# Substitutions in an antibody Fv against a DUF2147 protein

A tryptophan sat among charged side chains on one strand of the target, a DUF2147 domain-containing protein from a Lentisphaerota bacterium. The site around it consisted mostly of strands, with a short glycine-alanine loop.

Target sequence: MMVLLAVAFGALPVWAGPKWKNLGDFTADGQAKEIAVGREISEIAIDVKEGSVIINTLWVREGAAKTEYTVGKRMNKGDATHFIKLGGKRMVTGFRISDGARGRYRVSVK

Starting Fv: VH: EVQLQQSGTVLARPGTSVKMSCKASGYTFTIDITHWVKQRPGQGLEWIGSIVASFGLINYKQKFKGKAKLTAVTSASTAYMEVNSLTNEDSAVYYCTRGWEFGGMEYWGQGTLVTVSA VL: DIQMTQTTSSLSASLGDRVTIGCRASQDIKGELNWYQQKPDGAVRLLIYYNSKLHSGVPSRFSGSGSGTHFSLTISNLEQEDIGTYFCHQDPSTSWTFGSGTKLEIK

The two are predicted to dock like this:
């Protein structure tokens, strides 16, 4: 039995695209977050779960290769998801994230 | 306890090649990076390159492209480096290292001494 | 490539001293700086990663600080086992570069 509100909740696309993988929820306490990935991905999503979050920089590693993404953005609960597109599928080994403002955020990949 | 065991001392002639090994024990050969580092007598440390065996990701310092070849056998937890066209400048201690790429080179092997002489 | 400069090639100090070893990068490396110790027998270990994070099992008398292009390793209360050569190392891009090293001797 499907509730009518579930359909109106901005249902995800029904097509068989890649699914988002949740890499965890983090407190933006100003301590750098170092997240193991170990998979092929093409996109990163950052969602604020509580309060306000500042994301300064996100570093993406493909082994010894490292790419810097400057976000430089304050985000609040209820704001749109912030996406980082990698320009195709990349074998990402890990992230480092510099944050602040003490809110909580979720990092997901596809 | 994680240990990296490197192959023994090599005495080599100019123009030949050497292949050295680095076997990890107490540690799963995972997404961690294996680095190779060169140290000539009385000199500092020089990064050669790295391999993430599980994903086939290999990076070389520009000067070592075509000079060094990195490979690995994940099932044996062993990484290899081959150095070709040996000259006296290749005489050095070669270290292998393992670690999480944002956590630095956490574990170091004992080094392999390579001496190249006519 | 980013060049890492350790101007002081050797230091002598007494047991119990506070010692500071400097490292300078040719451009802003945004704290992507590690410190390594090489013992006289050749053994190398990681001390500090990401500028100031202490590696597991390293005594708290070791600390790292700095920003931008200037970085320091500080050893408080110097002990005999601290003899060795200290290397800074950066990893902000595809070319990993070590400093030339600072040899620490104890009187």
């Amino acid at each position: 039995m499907m509730v009518l509100l579930a359909v109106a909740f901005g249902a995800l696309p029904v097509w068989a695209g890649p699914k988002w993988k949740n890499l965890g929820d983090f407190t933006a306490d100003g301590q750098a977050k170092e997240i193991a990935v170990g998979r092929e991905i093409s996109e990163i999503a950052i969602d604020v779960k509580e309060g306000s979050v500042i994301i300064n920089t996100l570093w993406v590693r493909e082994g010894a290769a490292k790419t810097e993404y400057t976000v430089g953005k304050r985000m609040n609960k209820g704001d749109a998801t912030h996406f980082i597109k990698l320009g195709g599928k990349r074998m990402v080994t890990g992230f480092r994230i510099s944050d602040g403002a003490r809110g909580r955020y979720r990092v997901s990949v596809k | 306890e994680v240990q990296l065991q490197q192959s023994g001392t090599v005495l080599a002639r100019p123009g030949t090649s050497v292949k050295m090994s680095c076997k990890a024990s107490g540690y799963t050969f995972t997404i961690d990076i294996t680095h190779w580092v060169k140290q000539r007598p009385g000199q500092g440390l020089e990064w050669i390159g790295s391999i993430v065996a599980s994903f086939g990701l290999i990076n070389y310092k520009q000067k070592f492209k075509g000079k060094a070849k990195l490979t690995a056998v994940t099932s044996a937890s062993t990484a290899y480096m081959e150095v070709n066209s040996l000259t006296n400048e290749d005489s050095a201690v070669y270290y292998c290292t393992r670690g999480w790429e944002f956590g630095g080179m956490e574990y170091w092997g004992q080094g392999t001494l390579v001496t190249v002489s006519a | 490539d980013i060049q890492m400069t350790q101007t002081t090639s050797s230091l002598s100090a007494s047991l119990g001293d506070r010692v500071t070893i400097g490292c300078r990068a040719s451009q802003d490396i945004k704290g992507e700086l590690n410190w390594y110790q090489q013992k006289p027998d050749g053994a190398v270990r990681l001390l500090i990663y990401y500028n100031s994070k202490l590696h597991s099992g390293v005594p708290s008398r070791f600390s790292g600080s700095g920003s931008g292009t200037h970085f320091s390793l500080t050893i408080s209360n110097l002990e005999q086992e601290d003899i060795g050569t200290y290397f800074c190392h950066q990893d902000p891009s595809t070319s990993w570069t070590f400093g030339s090293g600072t040899k620490l001797e104890i009187k």

The structures were computed, and every binding outcome came from assessing those modelled interfaces, not from measurement. Binder residues carry HC (heavy chain) or LC (light chain), and numbering runs sequentially along each chain rather than by an antibody scheme. Each trial began from the best design so far, called the parent.

## Trial 1: HC V52→L and HC F55→L

In CDR-H2, HC V52 grazed target G63 and T93, while HC F55 rested against target G38, M91 and T93. Given leucine at both positions, the binder was predicted to bind far worse. No reliable pose emerged. Losing the flat ring or crowding the loop could have been responsible.

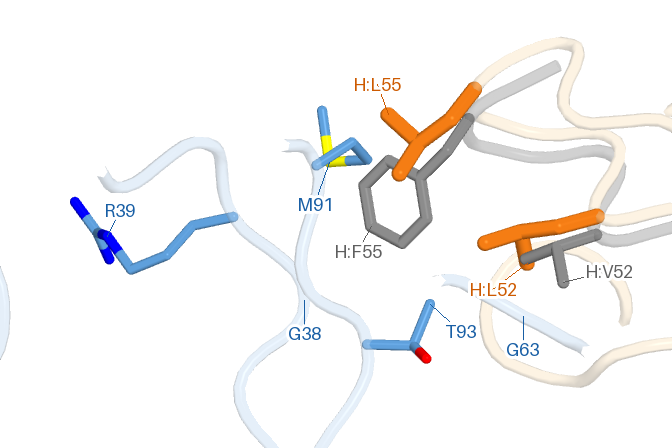
HC V52→L and HC F55→L are overlaid on the parent's pose near target G38, G63, M91 and T93, with old side chains gray, new ones orange and target residues blue. These views use one predicted model apiece and draw its polar contacts as dashes; the text counts only contacts that most of the models share.

## Trial 2: LC E32→Y

LC E32, in CDR-L1, formed salt bridges with target K66 and R96. Substituting tyrosine greatly weakened predicted binding and left the Fv's placement uncertain. This basic patch probably favored a carboxylate over a bulky, neutral ring.

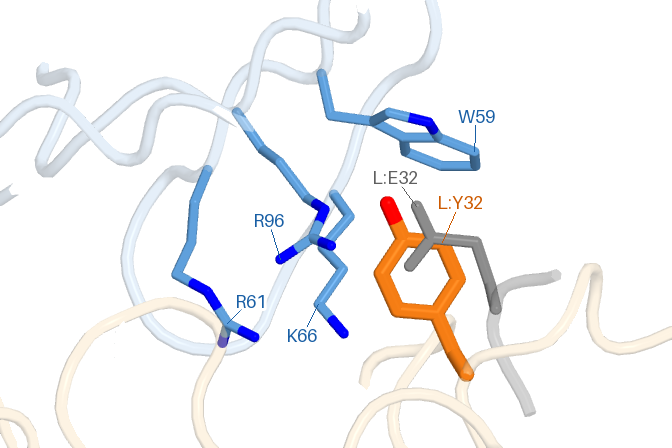
LC E32→Y is shown with target W59, R61, K66 and R96.

## Trial 3: HC I33→F and LC T94→N

HC I33 in CDR-H1 touched target G63, and LC T94 in CDR-L3 touched target A65. Carrying phenylalanine and asparagine in their places, the binder fell far short of the parent in modelled binding. It had no dependable pose. The ring may have crowded the target's loop, although the asparagine could also have mattered.

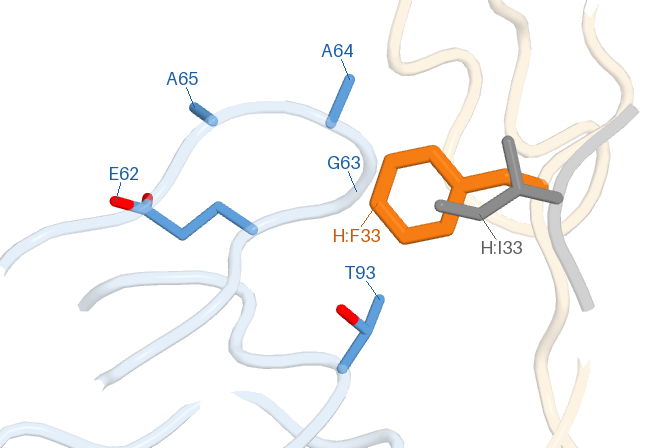
HC I33→F is overlaid on the parent's pose near target E62, G63, A64 and A65.

## Trial 4: HC I33→F and HC F102→M

HC I33 lay against target G63. HC F102, in CDR-H3, nestled among target E34, W59, R61, G94, F95 and R96, and its backbone hydrogen-bonded to that last arginine. Introducing phenylalanine and methionine, respectively, gave much looser predicted binding. The complex could not be modelled with confidence. Sharing HC I33→F with the previous trial cast suspicion on that substitution, but did not clear the methionine.

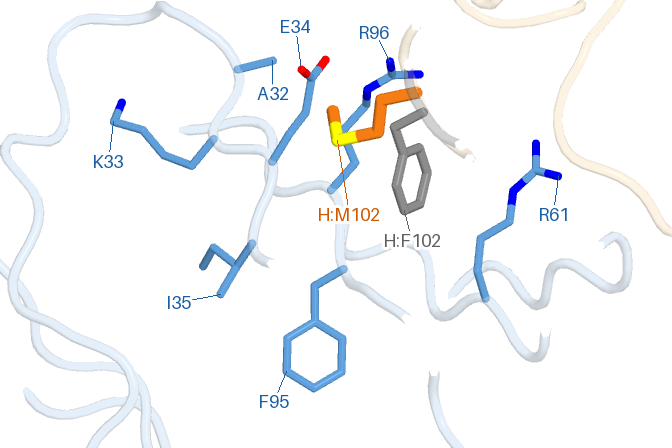
HC F102→M is overlaid on the parent's pose near target E34, R61, F95 and R96.

## Trial 5: HC F102→P

Proline alone replaced HC F102, with its broad packing and backbone bond to target R96. The resulting interface was predicted to be far less stable, and no convincing pose was found. Proline lacks an aromatic face and a backbone NH, and it restricts loop shape. Any of these could explain the loss.

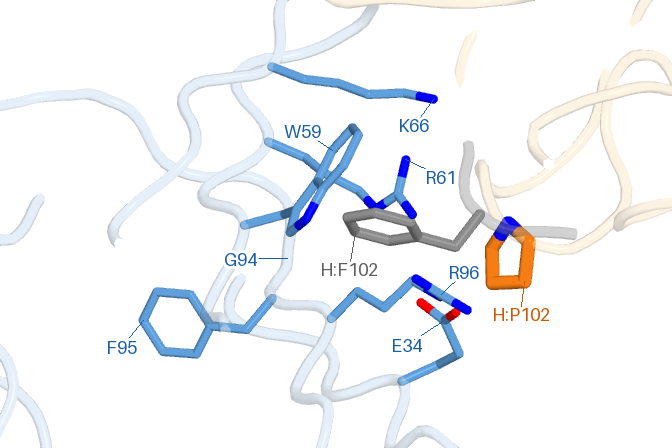
HC F102→P is shown with target E34, W59, R61, F95 and R96.

## Trial 6: HC E101→T and HC F102→Y

HC E101 in CDR-H3 contacted target R61 and T93, hydrogen-bonding to T93 and the target G94 backbone. Next to it, HC F102 lay between target E34, W59 and R96. The threonine-tyrosine variant was a roughly equivalent binder in the prediction, and the parent stayed.

HC T101 kept only packing against target T93. HC Y102 touched target E34 and bonded through its backbone to target R61. The LC Y50 contact with target A32 and the LC K53 salt bridge to target E34 disappeared. These thinner contacts did not explain the steady outcome.

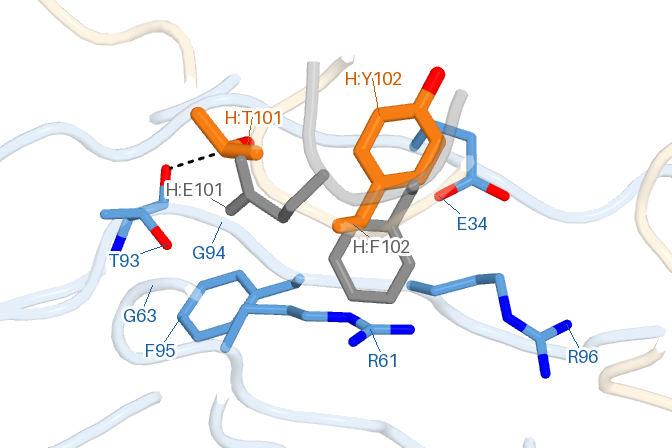
HC E101→T and HC F102→Y are shown with target E34, R61, T93 and R96.

## Trial 7: HC I31→L and HC E101→Q

HC I31 in CDR-H1 covered target A36 and G38, while HC E101 bonded to target T93 and G94. Given leucine and glutamine, the binder was expected to bind better, and it became the parent.

HC L31 additionally reached target T93. HC Q101 kept the glutamate's contacts, gained a hydrogen bond to the target T93 backbone, and bonded through its own backbone to target R61. LC K53 lost its salt bridge to target E34. An amide can donate hydrogen bonds as well as accept them, which may have suited this strand, but neither substitution was tested alone.

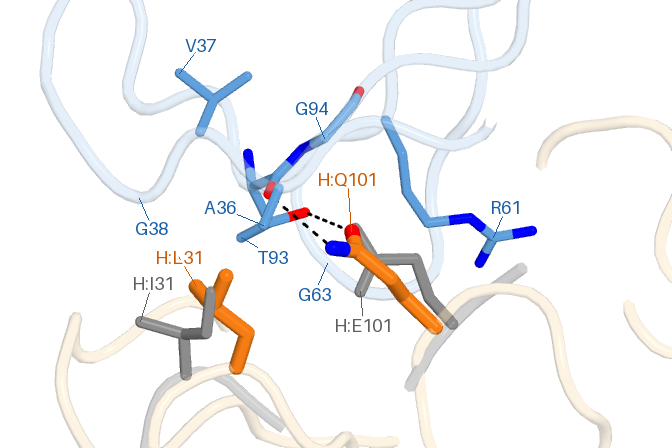
HC I31→L and HC E101→Q are shown with target A36, G38, R61, T93 and G94.

## Trial 8: HC F55→Y

HC F55 now leaned on target G38 and M91. Tyrosine left predicted binding about unchanged and was not kept. It preserved both contacts and hydrogen-bonded to the target G38 backbone, while LC E32 gained a bond to target W59. The new bonds may only have repaid the cost of removing water from polar groups.

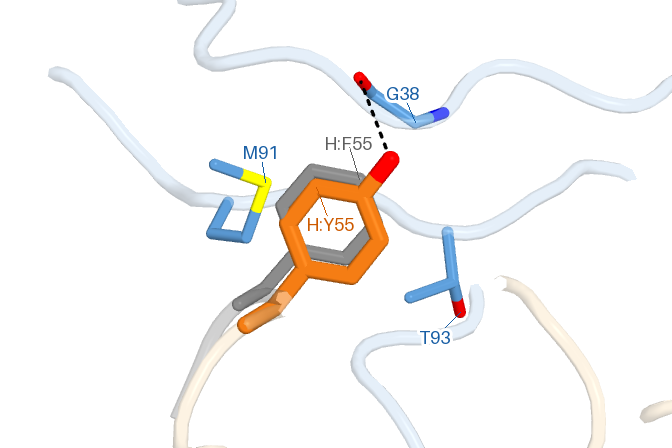
HC F55→Y is shown with target G38, M91 and T93.

## Trial 9: HC F102→W

In this parent, HC F102 touched target E34, R61, G94, F95 and R96. Carrying tryptophan there, the binder outperformed the parent in computed binding and replaced it.

The indole also reached target W59 and K66, and a hydrogen bond to the target F95 backbone replaced the one to target R96. Broader aromatic packing probably outweighed two apparent costs: LC E32 lost its salt bridge to target R96, and the positive LC K53 ended up near that arginine.

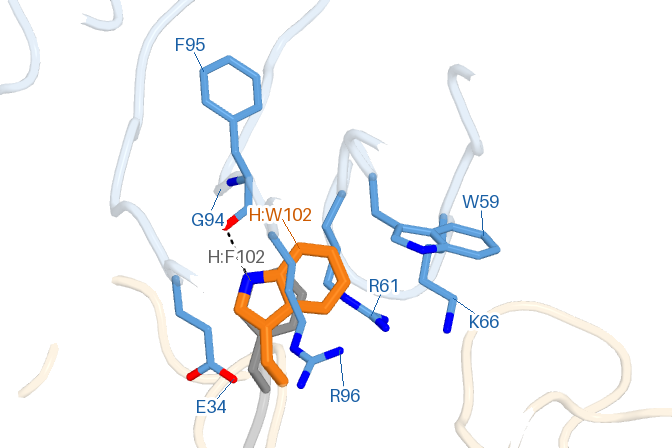
HC F102→W is shown with target E34, W59, R61, K66, F95 and R96.

## Trial 10: HC N59→D and HC W102→H

HC N59 in CDR-H2 touched target A64 and hydrogen-bonded to its backbone, while HC W102 spanned the patch around target W59, R61 and R96. Introducing aspartate and histidine brought much looser modelled binding.

HC D59 kept the packing without the bond, and HC H102 merely brushed target E34. HC Q101 let go of target R61, and HC W100 lost its bond to target E34, although LC E32 and LC Y50 gained interactions with target R96. Both the smaller ring and the missing amide plausibly contributed.

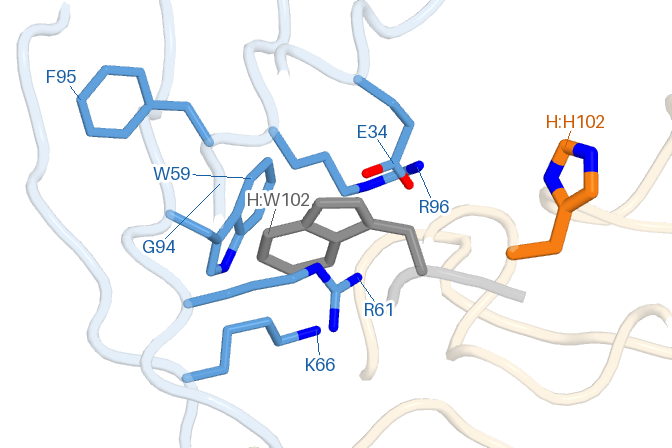
HC W102→H is shown with target E34, W59, R61 and R96.

## Trial 11: HC L57→Q and HC N59→V

In CDR-H2, HC L57 contacted target M91, and HC N59 held the target A64 backbone. With glutamine and valine there, the interface was predicted to be far less stable.

HC Q57 bonded to the backbones of target G63 and M91, and HC I33 and HC V52 gained packing. HC V59 still touched target A64 but lost the hydrogen bond. That bond, or the hydrophobic leucine, may have been worth more than all the new contacts.

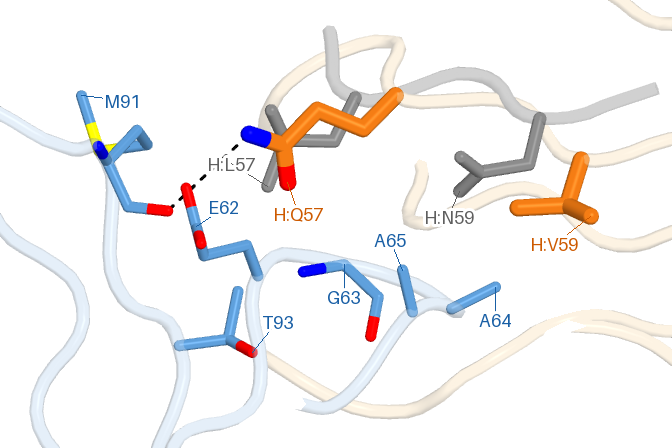
HC L57→Q and HC N59→V are shown with target G63, A64 and M91.

## Trial 12: HC Q101→Y and LC S93→W

HC Q101 bonded to target R61, T93 and G94, whereas LC S93 in CDR-L3 only skimmed target A64, A65 and K66. The tyrosine-tryptophan variant was a far weaker predicted binder than the parent.

HC Y101 retained packing but none of the hydrogen bonds, and LC W93 reached target W59. LC E32 regained its bridge to target R96, but HC L31 lost target T93 and HC W102 lost its bond to target F95. Added bulk seemingly could not replace the polar network, though either substitution might have disturbed the fit.

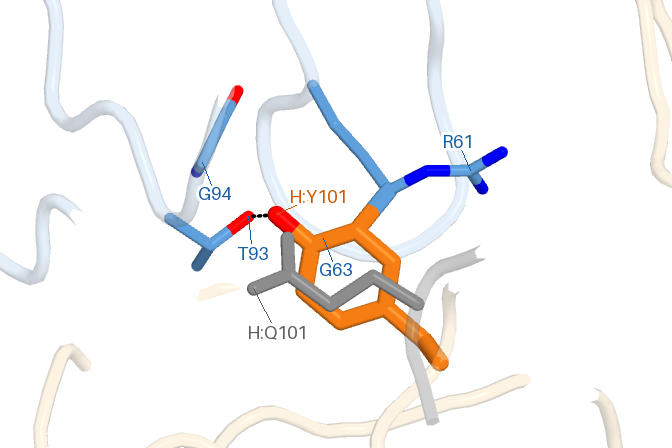
HC Q101→Y is shown with target R61, G63, T93 and G94.

## Trial 13: HC S50→W and LC P92→H

HC S50 in CDR-H2 and LC P92 in CDR-L3 both made only glancing contact with target A64. Given tryptophan and histidine, the binder was predicted to bind far worse. No trustworthy pose remained, perhaps because larger side chains intruded on the space that received the target's loop.

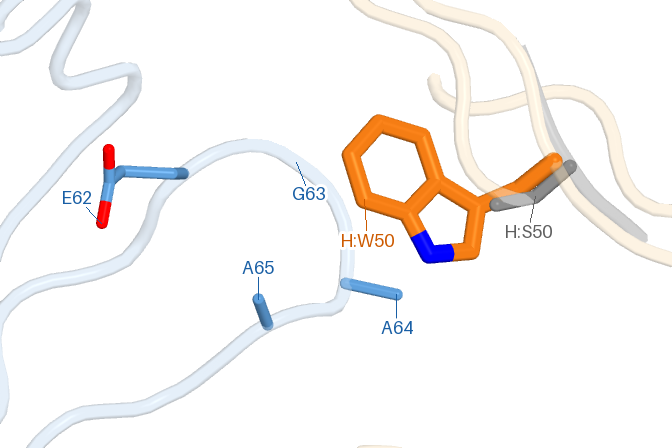
HC S50→W is shown with target E62, G63, A64 and A65.

## Trial 14: HC I33→L and HC W100→S

HC I33 touched target G63, and HC W100 in CDR-H3 hydrogen-bonded to target E34. Substituting leucine and serine strengthened predicted binding, and this variant became the parent.

HC L33 contacted both target G63 and A64, while HC S100 had no consistent target contact. HC L57 shifted from target M91 to G63, LC Y50 gained a bond to target R96, and HC W102 lost its bond to target F95. Leucine may have fitted the target's loop better, or serine may have let CDR-H3 settle. The trial could not separate them.

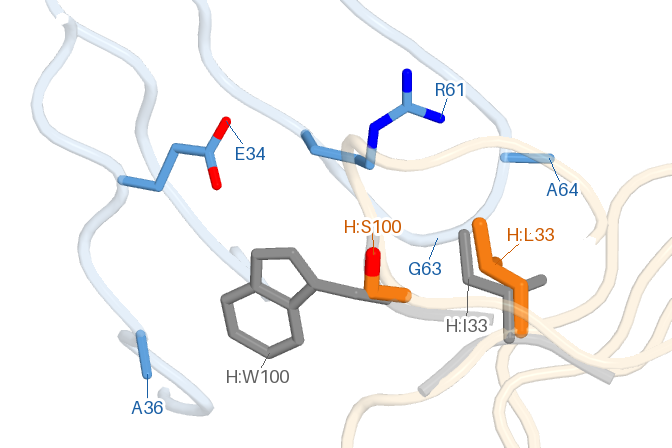
HC I33→L and HC W100→S are shown with target E34, G63 and A64.

## Trial 15: HC L31→S and HC V52→T

HC L31 covered target A36, G38 and T93, and HC V52 also met target T93. Introducing serine and threonine gave looser computed binding.

HC S31 made no lasting contact, and HC T52 only grazed target G63 and T93. HC F55 picked up target T93, but HC Q101 lost its bond to the target G94 backbone. This patch probably preferred hydrophobic cover to small hydroxyl-bearing side chains.

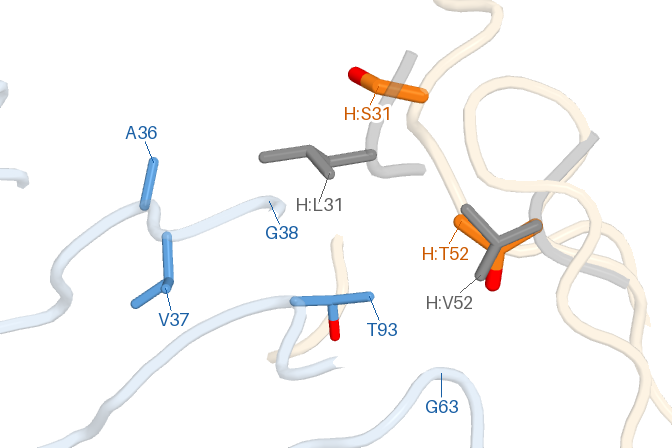
HC L31→S and HC V52→T are shown with target A36, G38, G63 and T93.

## Trial 16: HC N59→L and LC S93→A

HC N59 bonded to the target A64 backbone, while LC S93 lightly touched target A65 and K66. With leucine and alanine in their places, the modelled interface was far less stable, and its pose was uncertain. Losing the asparagine's hydrogen bond was a likely cause, consistent with the aspartate and valine variants, although each had a companion substitution.

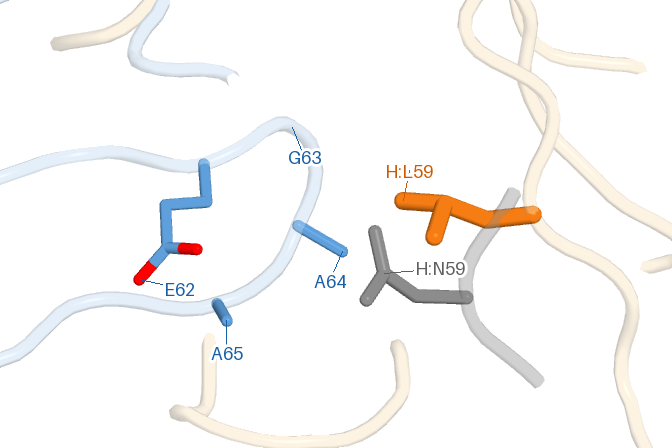
HC N59→L is shown with target E62, G63, A64 and A65.

## The resulting design

The best design came from trial 14 and carried HC I31→L, HC I33→L, HC W100→S, HC E101→Q and HC F102→W, with the LC unchanged. It was predicted to bind far better than the starting Fv, with moderate confidence in the modelled interface.

Final Fv: VH: EVQLQQSGTVLARPGTSVKMSCKASGYTFTLDLTHWVKQRPGQGLEWIGSIVASFGLINYKQKFKGKAKLTAVTSASTAYMEVNSLTNEDSAVYYCTRGSQWGGMEYWGQGTLVTVSA VL: DIQMTQTTSSLSASLGDRVTIGCRASQDIKGELNWYQQKPDGAVRLLIYYNSKLHSGVPSRFSGSGSGTHFSLTISNLEQEDIGTYFCHQDPSTSWTFGSGTKLEIK

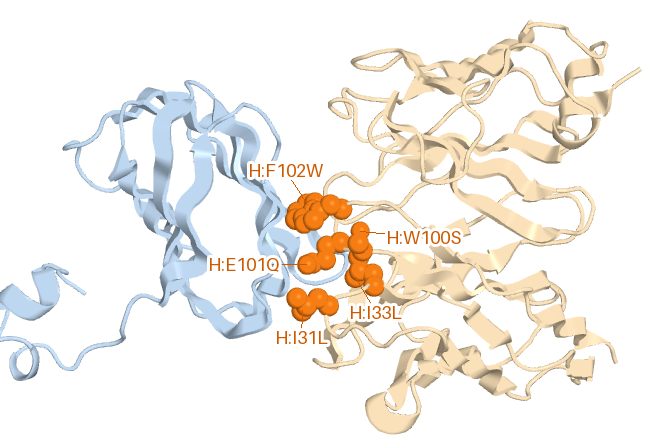
The whole final complex is shown with the target pale blue, the binder pale orange and side chains that differ from the start as orange spheres.

## What the target wanted from a binder

The predictions favored a large aromatic at HC 102, preferably tryptophan, against target W59, R61, K66 and R96. This was the only gain traced to a single substitution. They also favored designs with amides that bonded to target backbone: HC Q101 at target T93 and G94, and HC N59 at target A64.

Around these, the favored arrangement had leucines at HC 31 and HC 33, hydrophobic HC V52 and HC L57, and phenylalanine or tyrosine at HC 55. A large residue at HC 100 appeared dispensable. Acidic LC E32 paired with target K66, while LC D91, never varied, bridged to target R61 and K66.

The predictions argued against proline at HC 102 and tyrosine at LC 32. Less directly, paired substitutions argued against aromatic bulk at HC 33, HC 50 or HC 101, methionine or histidine at HC 102, small polar residues at HC 31 and HC 52, and giving up the asparagine at HC 59.